# A helical minibinder against a HigB family toxin

A phenylalanine flanked by asparagines marked the binding site on the target, a HigB family toxin of a type II toxin-antitoxin system from Cytophagales (possibly just one domain of the protein). The binder was an 85-residue minibinder that met it with two helices. Every structure and outcome here reflects a computed view of the interface, not a laboratory result.

Target sequence: MKRIISKKTLIDFANKHASSKQVLELWYDDVKSAKWINFNDIIYDYPSADVLNNHRVCFNIGGNKFRLIATINFRFSTVRINFIGTHAEYDKIKNASTIEKY

Starting binder sequence: NNMTRRELRRLLRRTERALAVVLAQNKRSRQELNRLEAAAEAGDPAARSPAGRAERARLRAEIRRLVRRLDTLFDIEMEVEELLA

The two are predicted to dock like this:
């Protein structure tokens, strides 16, 4: 993917959750290198990821410790991070398709 | 271009209803797969059996089919929304 918006969101989360730093860096690098054209491609690479409404995907990161919600624009090859949190924080979200925290 | 705004709004509503159905089906399949994967990880003999492995494989295939449907429906939704803008 051409752009991931924003790396700062990941850095800020990693500063609060030191155990997330390496797995988020690996995720960032994998997504940057990925040539996804649809959600089927994402699920092929990340079989545990969940497709949501509003062109979003929830990724499981660090053996299900963390959840990352991103909005995917395949036309512009852009990944926008809407949420990053612990599994417990994710479970408290009212609507994963519309959250704009982060 | 040959569709009126009324026809486009009708198509959008149908597409959004179909998305809701497929998203709900996908969510149920994902939840059941997660449950069976957790049971297998915990050592449950039924989940680790040949039948349990086959059911997890069936759910993975079902999720891929549903995601292909979601890809089609999202493309229609985006195109219709663009034409109505």
């Amino acid at each position: 993917m051409k752009r991931i918006i924003s790396k700062k969101t990941l850095i800020d989360f990693a500063n609060k959750h030191a155990s997330s730093k390496q797995v988020l860096e690996l995720w960032y690098d994998d997504v940057k290198s990925a040539k996804w054209i649809n959600f089927n491609d994402i699920i092929y690479d990340y079989p545990s990821a969940d497709v949501l409404n509003n062109h979003r995907v929830c990724f499981n990161i660090g053996g299900n410790k963390f959840r990352l919600i991103a909005t995917i624009n395949f036309r512009f090859s852009t990944v926008r991070i809407n949420f990053i949190g612990t599994h417990a924080e994710y479970d408290k979200i009212k609507n994963a398709s519309t959250i704009e925290k982060y | 271009n040959n569709m009126t705004r009324r026809e486009l709004r009708r198509l959008l509503r149908r597409t959004e209803r179909a998305l809701a159905v497929v998203l709900a089906q996908n969510k149920r399949s994902r939840q059941e797969l997660n449950r069976l994967e957790a049971a297998a990880e915990a050592g449950d003999p039924a989940a680790r059996s040949p039948a349990g492995r086959a059911e997890r494989a069936r759910l993975r295939a079902e999720i891929r089919r549903l995601v292909r449907r979601l890809d089609t429906l999202f493309d229609i939704e985006m195109e219709v929304e663009e034409l109505l803008a």

In the starting model, binder helix 1 ran along target residues P47 to N53, using L23, N26 and R30. Helix 2 placed V67, R68, L70, D71 and F74 around the target's F39 and its neighbours. Each mutant was built on the current lead, initially this starting design, and compared with it.

## L23A/R30F

In binder helix 1, L23 rested on target strand residues L52 and N53, while R30 touched the target's S48 and hydrogen-bonded to the backbone of P47 and A49. For the L23A/R30F variant, the predicted strength of binding shrank drastically.

No reliable bound arrangement emerged. Alanine removed most of a packing side chain and phenylalanine could not donate arginine's hydrogen bonds, so either edit could have been responsible.

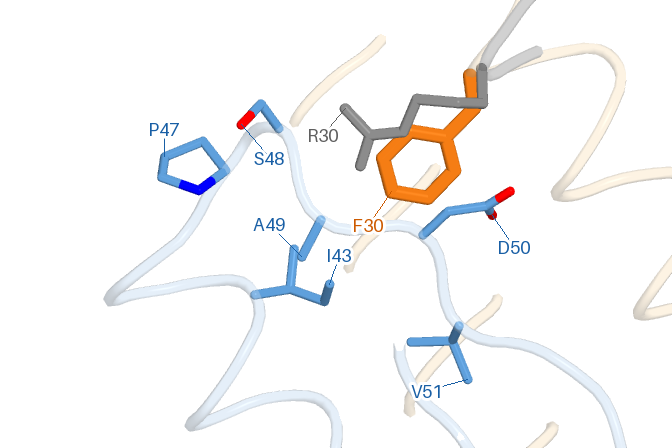
R30F beside target P47, S48, A49 and D50, with the old side chain in gray, the new one in orange and target residues in blue. Here and below, any dashes link polar atoms that lie close in one sampled model; some don't hold up in repeat predictions, and the text doesn't count them.

## L23I/R64S

Binder L23 again started against target L52 and N53, and R64 in helix 2 only grazed target N40 and Y44. Once L23I/R64S was in the sequence, modelled affinity was much lower.

I23 reached the same partners and S64 still brushed N40, but binder N26 lost its hydrogen bond to target D50. Isoleucine branches closer to the backbone and may have nudged helix 1, although a contribution from R64S could not be excluded.

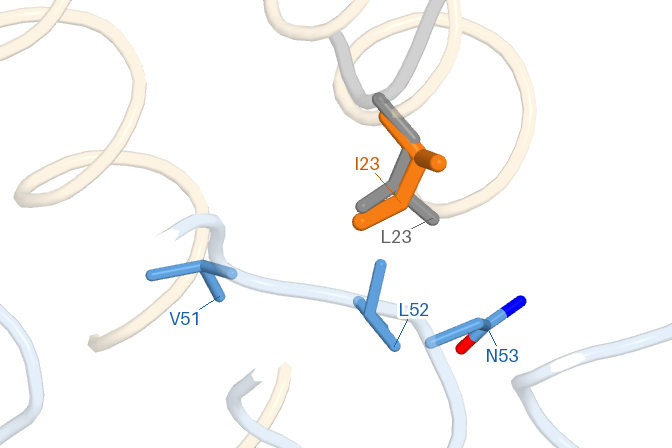
L23I next to target V51, L52 and N53.

## D75N

D75, in binder helix 2, had no lasting contact with the target. D75N was predicted to leave complex formation about the same.

The asparagine found no partner either, so removing this charge apparently mattered little. The starting design remained the current lead.

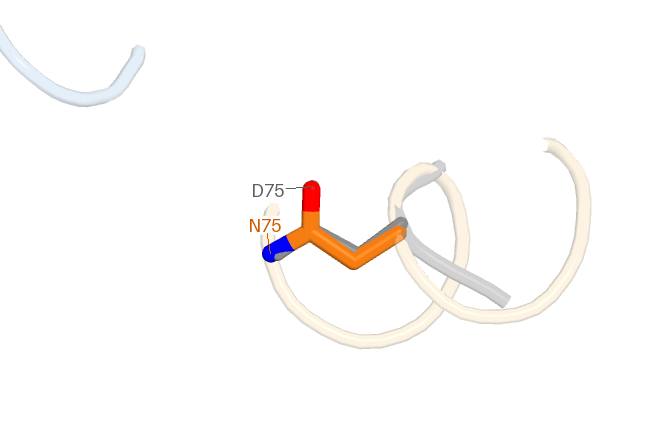
D75N, with no target residue near enough to draw.

## L23I/D71N

This mutant changed binder L23, over target L52 and N53, together with D71 in helix 2, which lay against target N38 and F39 and hydrogen-bonded to the backbone of F39 and N40. For this variant, the computed strength of binding fell sharply.

The binder could not be placed with confidence. A carboxylate suits exposed backbone NH groups, which an amide might hold less well, but L23I had already appeared in a poor mutant and was also a suspect.

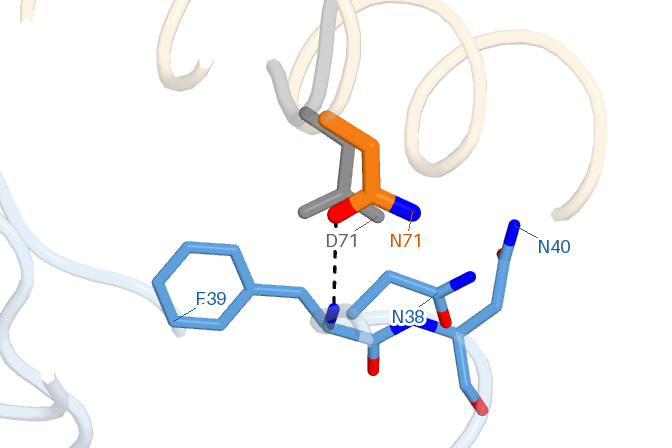
D71N beside target N38, F39 and N40.

## E16R

E16, in binder helix 1, made no steady contact with the target. With E16R in the sequence, predicted affinity was higher, and the mutant became the current lead.

R16 did not engage the target either, so the contacts offered no explanation. The charge reversal may have acted through the binder's own stability or longer-range electrostatics.

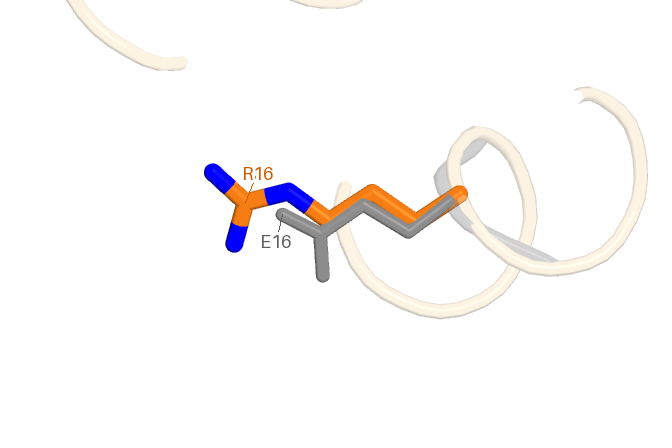
E16R, with no target residue within drawing distance.

## Q31S

Binder Q31, also in helix 1, had no regular partner on the target. In the model, Q31S left complex formation essentially unaffected.

Serine was likewise out of contact, suggesting that side-chain length mattered little here. The edit was not kept.

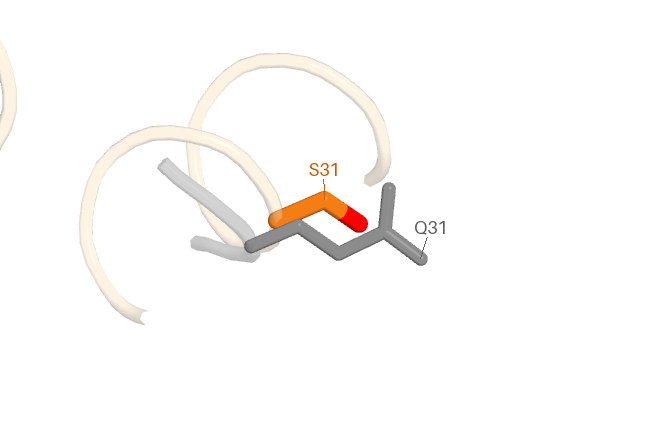
Q31S, shown without target residues because none lay close enough.

## L23N/R30K

Binder L23 covered target L52 and N53, while R30 bonded to the target backbone at P47 and A49 and leaned on S48 and D50. For the L23N/R30K variant, the expected strength of binding dropped a long way.

N23 touched and hydrogen-bonded to target N53 but no longer reached L52. K30 kept the backbone bonds and formed a salt bridge with target D50, while giving up arginine's packing. The new polar contacts plausibly failed to repay the lost packing, though the edits could not be separated.

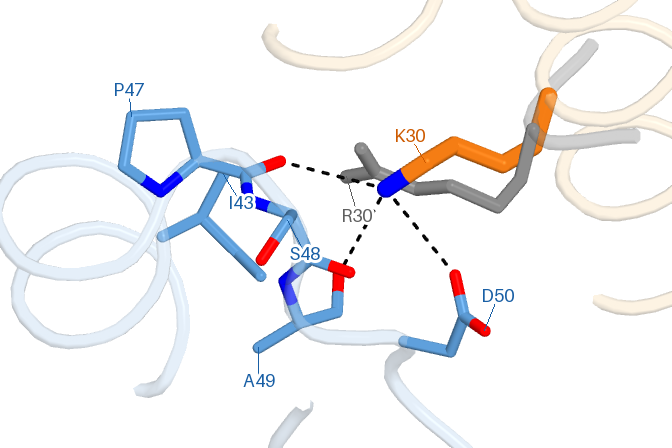
R30K near target P47, S48, A49 and D50.

## R68T/D71L

In binder helix 2, R68 lay on target N40, and D71 sat against N38 and F39 while bonding to the backbone of F39 and N40. Once R68T/D71L was introduced, computed affinity was far lower.

The prediction gave no trustworthy complex. Leucine cannot accept hydrogen bonds and may have left the target backbone unsatisfied, while threonine is shorter than arginine and less suited to a helix. Either could have contributed.

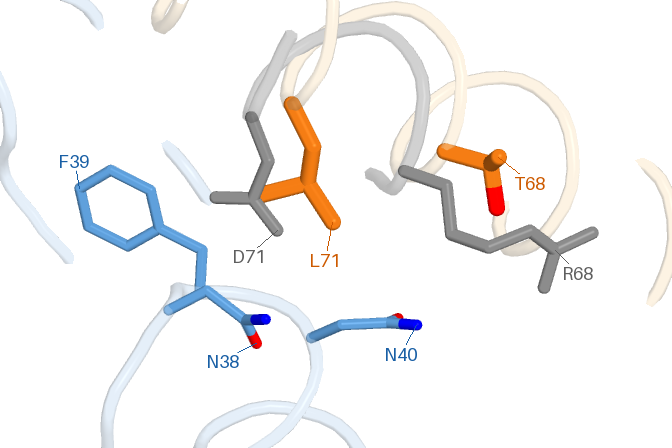
D71L and R68T facing target N38, F39 and N40.

## K27H/N34D

Neither K27 nor N34, both in binder helix 1, held a steady target contact. K27H/N34D was predicted to favor complex formation, and both edits passed into the current lead.

H27 just brushed target D50, and D34 still had no partner. Such marginal contact did not account for the gain, and neither edit could be credited alone.

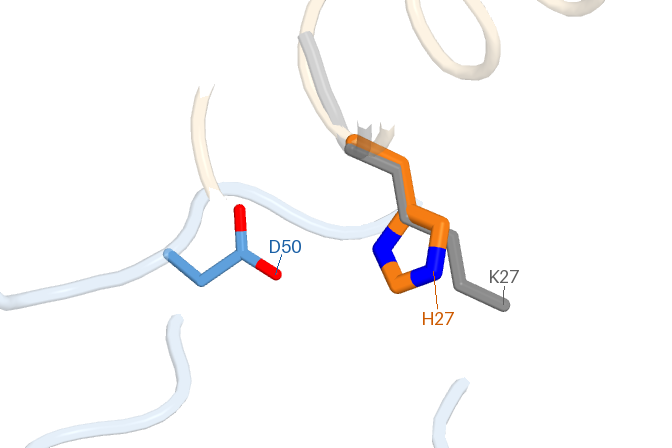
K27H alongside target D50.

## R64M/E82Q

In the current lead, helix 2 residue R64 rested on target Y44, and binder E82 formed a salt bridge with target R75. For the R64M/E82Q variant, the modelled strength of binding persisted at about the same level.

M64 lay against both I43 and Y44 of the target, whereas Q82 lost contact. Extra hydrophobic packing may have offset the missing salt bridge, or both may have been minor. Neither edit was retained.

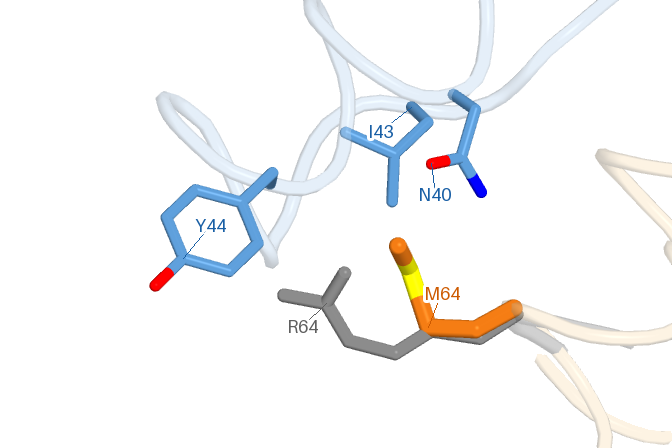
R64M near target N40, I43 and Y44.

## F74H

F74, in binder helix 2, nestled against target F39 and H55. With F74H in place, predicted affinity was lower, and the edit was dropped.

H74 touched the same residues. Its smaller, more polar ring was probably a poorer match for the target's phenylalanine, so an unchanged set of partners did not imply equally good packing.

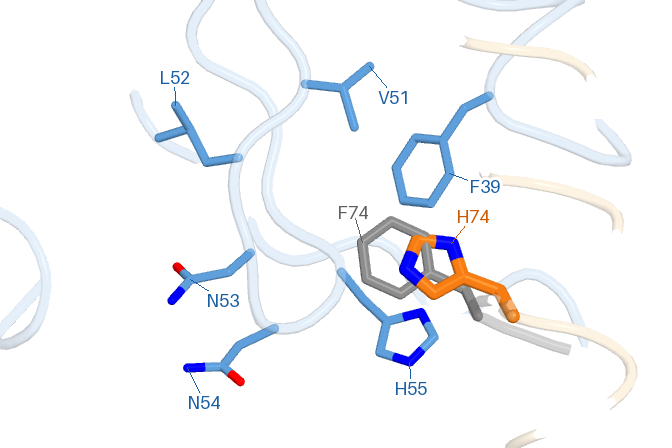
F74H beside target F39, N53 and H55.

## R68Y/F74Q

Binder R68 lay on target N40, and F74 met target F39 and H55. R68Y/F74Q strongly disfavored complex formation in the prediction.

Y68 made no lasting contact. Q74 stayed against F39 and H55 and added a hydrogen bond to the latter. As with histidine, a polar replacement seemed a poor substitute for the phenyl ring, though the lost contact at binder position 68 may have added to the cost.

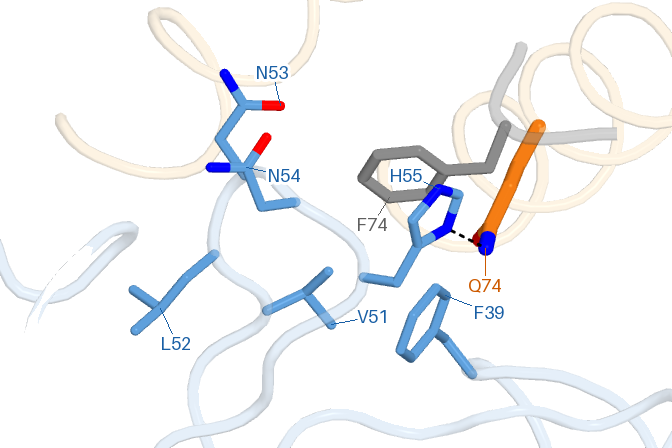
F74Q among target F39, N53 and H55.

## D71N

Binder D71, which touched target N38 and F39 and bonded to the backbone of F39 and N40, was now edited alone. For the D71N variant, the predicted strength of binding held roughly steady.

N71 kept the packing and the bond to the F39 backbone, and also hydrogen-bonded to N40. Binder R68 stopped packing on N40, but backbone hydrogen bonds appeared between that target residue and binder R64 and R68. Hydrogen bonding thus seemed more important than charge at position 71. This cast further suspicion on L23I in the earlier pairing, although the background had since changed. The current lead kept its aspartate.

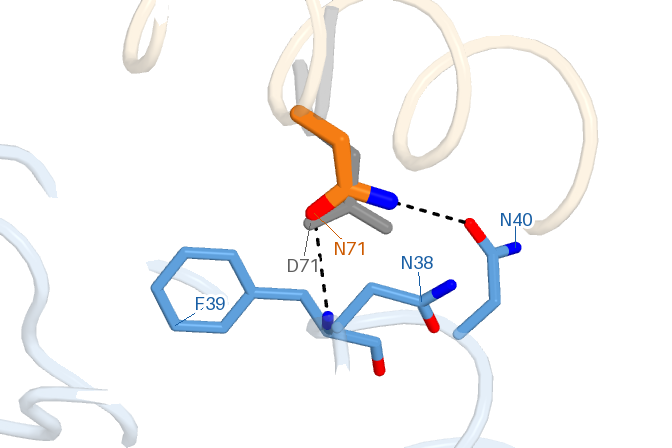
D71N against target N38, F39 and N40.

## R30Y/D75N

Binder R30 hydrogen-bonded to the target backbone at P47 and A49 and touched S48 and D50, while D75 had no steady partner. Once R30Y/D75N was in the sequence, computed affinity was higher, making this mutant the current lead.

Y30 gave up the backbone bonds, lay across target S48, A49 and D50, and hydrogen-bonded to target N60. Elsewhere on helix 1, H27 gained a hydrogen bond to target D50, D34 a salt bridge with target R67, and E37 a hydrogen bond to target S48.

N75 remained out of contact and had been neutral alone in the starting design, so tyrosine was the likelier cause. Its flat ring and hydroxyl may have seated the helix so that neighbouring side chains could engage.

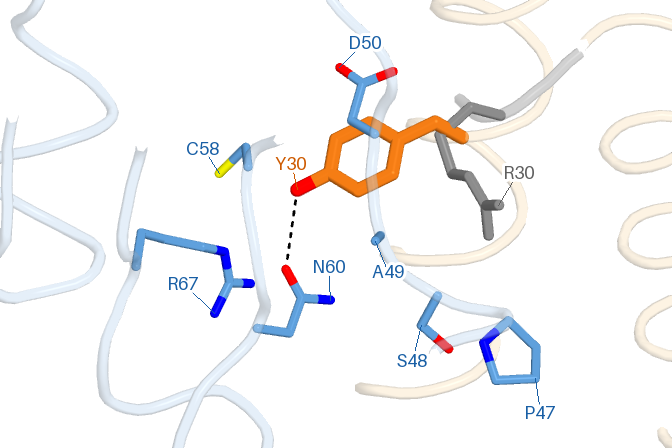
R30Y with target S48, A49, D50, N60 and R67.

## E37W/V67Y

E37 in binder helix 1 hydrogen-bonded to target S48, and V67 in helix 2 fitted among target F39, N40, I43 and V51. E37W/V67Y was predicted to disfavor complex formation heavily.

No dependable binding geometry was found. Tyrosine may have been too large for the space valine filled, but tryptophan also added bulk and removed a carboxylate, so the cause stayed uncertain.

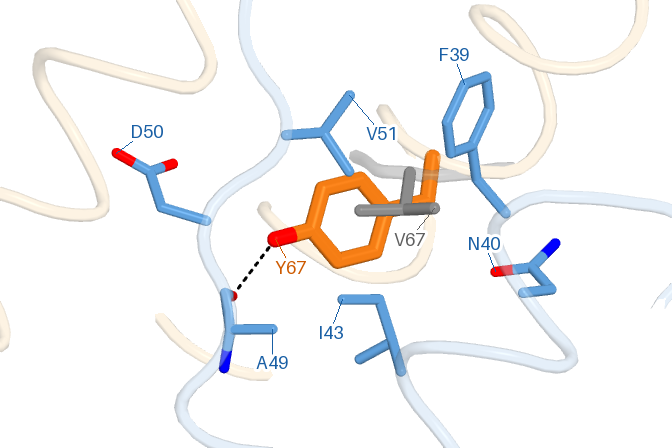
V67Y amid target F39, N40, I43 and V51.

## F74M/E77N

In binder helix 2, F74 sat against target F39 and H55, and E77 made only glancing contact with H55. For the F74M/E77N variant, the modelled strength of binding shrank severely.

The binder shifted position, neither new residue held a target contact, and binder M78 came away from H55. Methionine is hydrophobic but flexible, suggesting that phenylalanine's rigid ring also mattered, although E77N could have shared the blame.

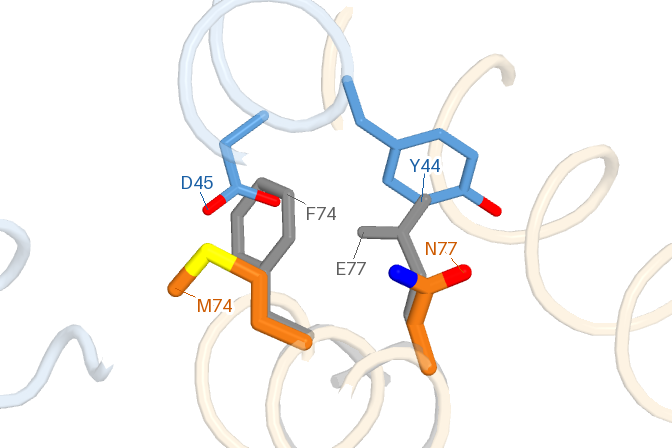
F74M and E77N, with the earlier binder superimposed on the mutant's model and target Y44 and D45 drawn.

## The resulting design

The best design overall was the R30Y/D75N mutant, carrying E16R/K27H/R30Y/N34D/D75N relative to the start. It was predicted to bind far better than the starting design, with a confidently modelled interface.

Its sequence: NNMTRRELRRLLRRTRRALAVVLAQNHRSYQELDRLEAAAEAGDPAARSPAGRAERARLRAEIRRLVRRLDTLFNIEMEVEELLA

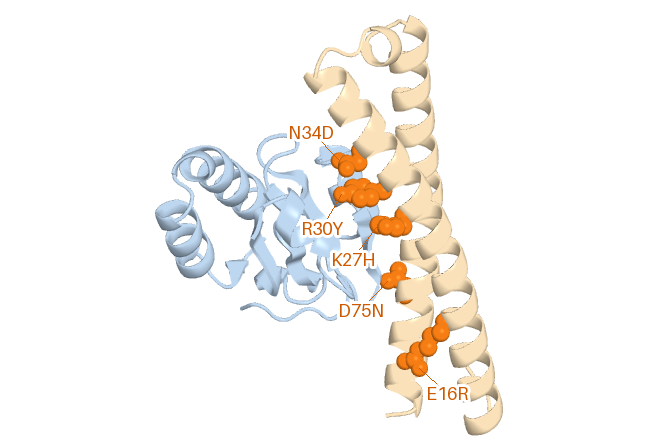
The whole complex, with the target in pale blue, the binder in pale orange and side chains that differ from the start as orange spheres.

## What the target wanted from a binder

Around target F39, the predictions favored a phenylalanine at binder position 74, also touching target H55, and a hydrogen-bonding aspartate or asparagine at 71. Compact hydrophobic packing came from binder V67, supported by I63 on target I43 and L70 on target V51, though neither supporting residue was varied.

Along helix 1, they favored leucine at 23 over target L52 and N53, and tyrosine at 30 reaching target N60. Polar partners surrounded the tyrosine: binder N26 and H27 for target D50, D34 for target R67, and E37 for target S48. Arginine at binder position 16 helped without any steady contact.

The predictions argued against replacing F74 or L23, shortening or replacing R68, putting a nonpolar residue at 71, or adding bulk at 37 and 67. Apart from F74H, these warnings all came from paired edits and were correspondingly less certain. New hydrogen bonds did not rescue the mutants that traded away hydrophobic packing at 23 or 74.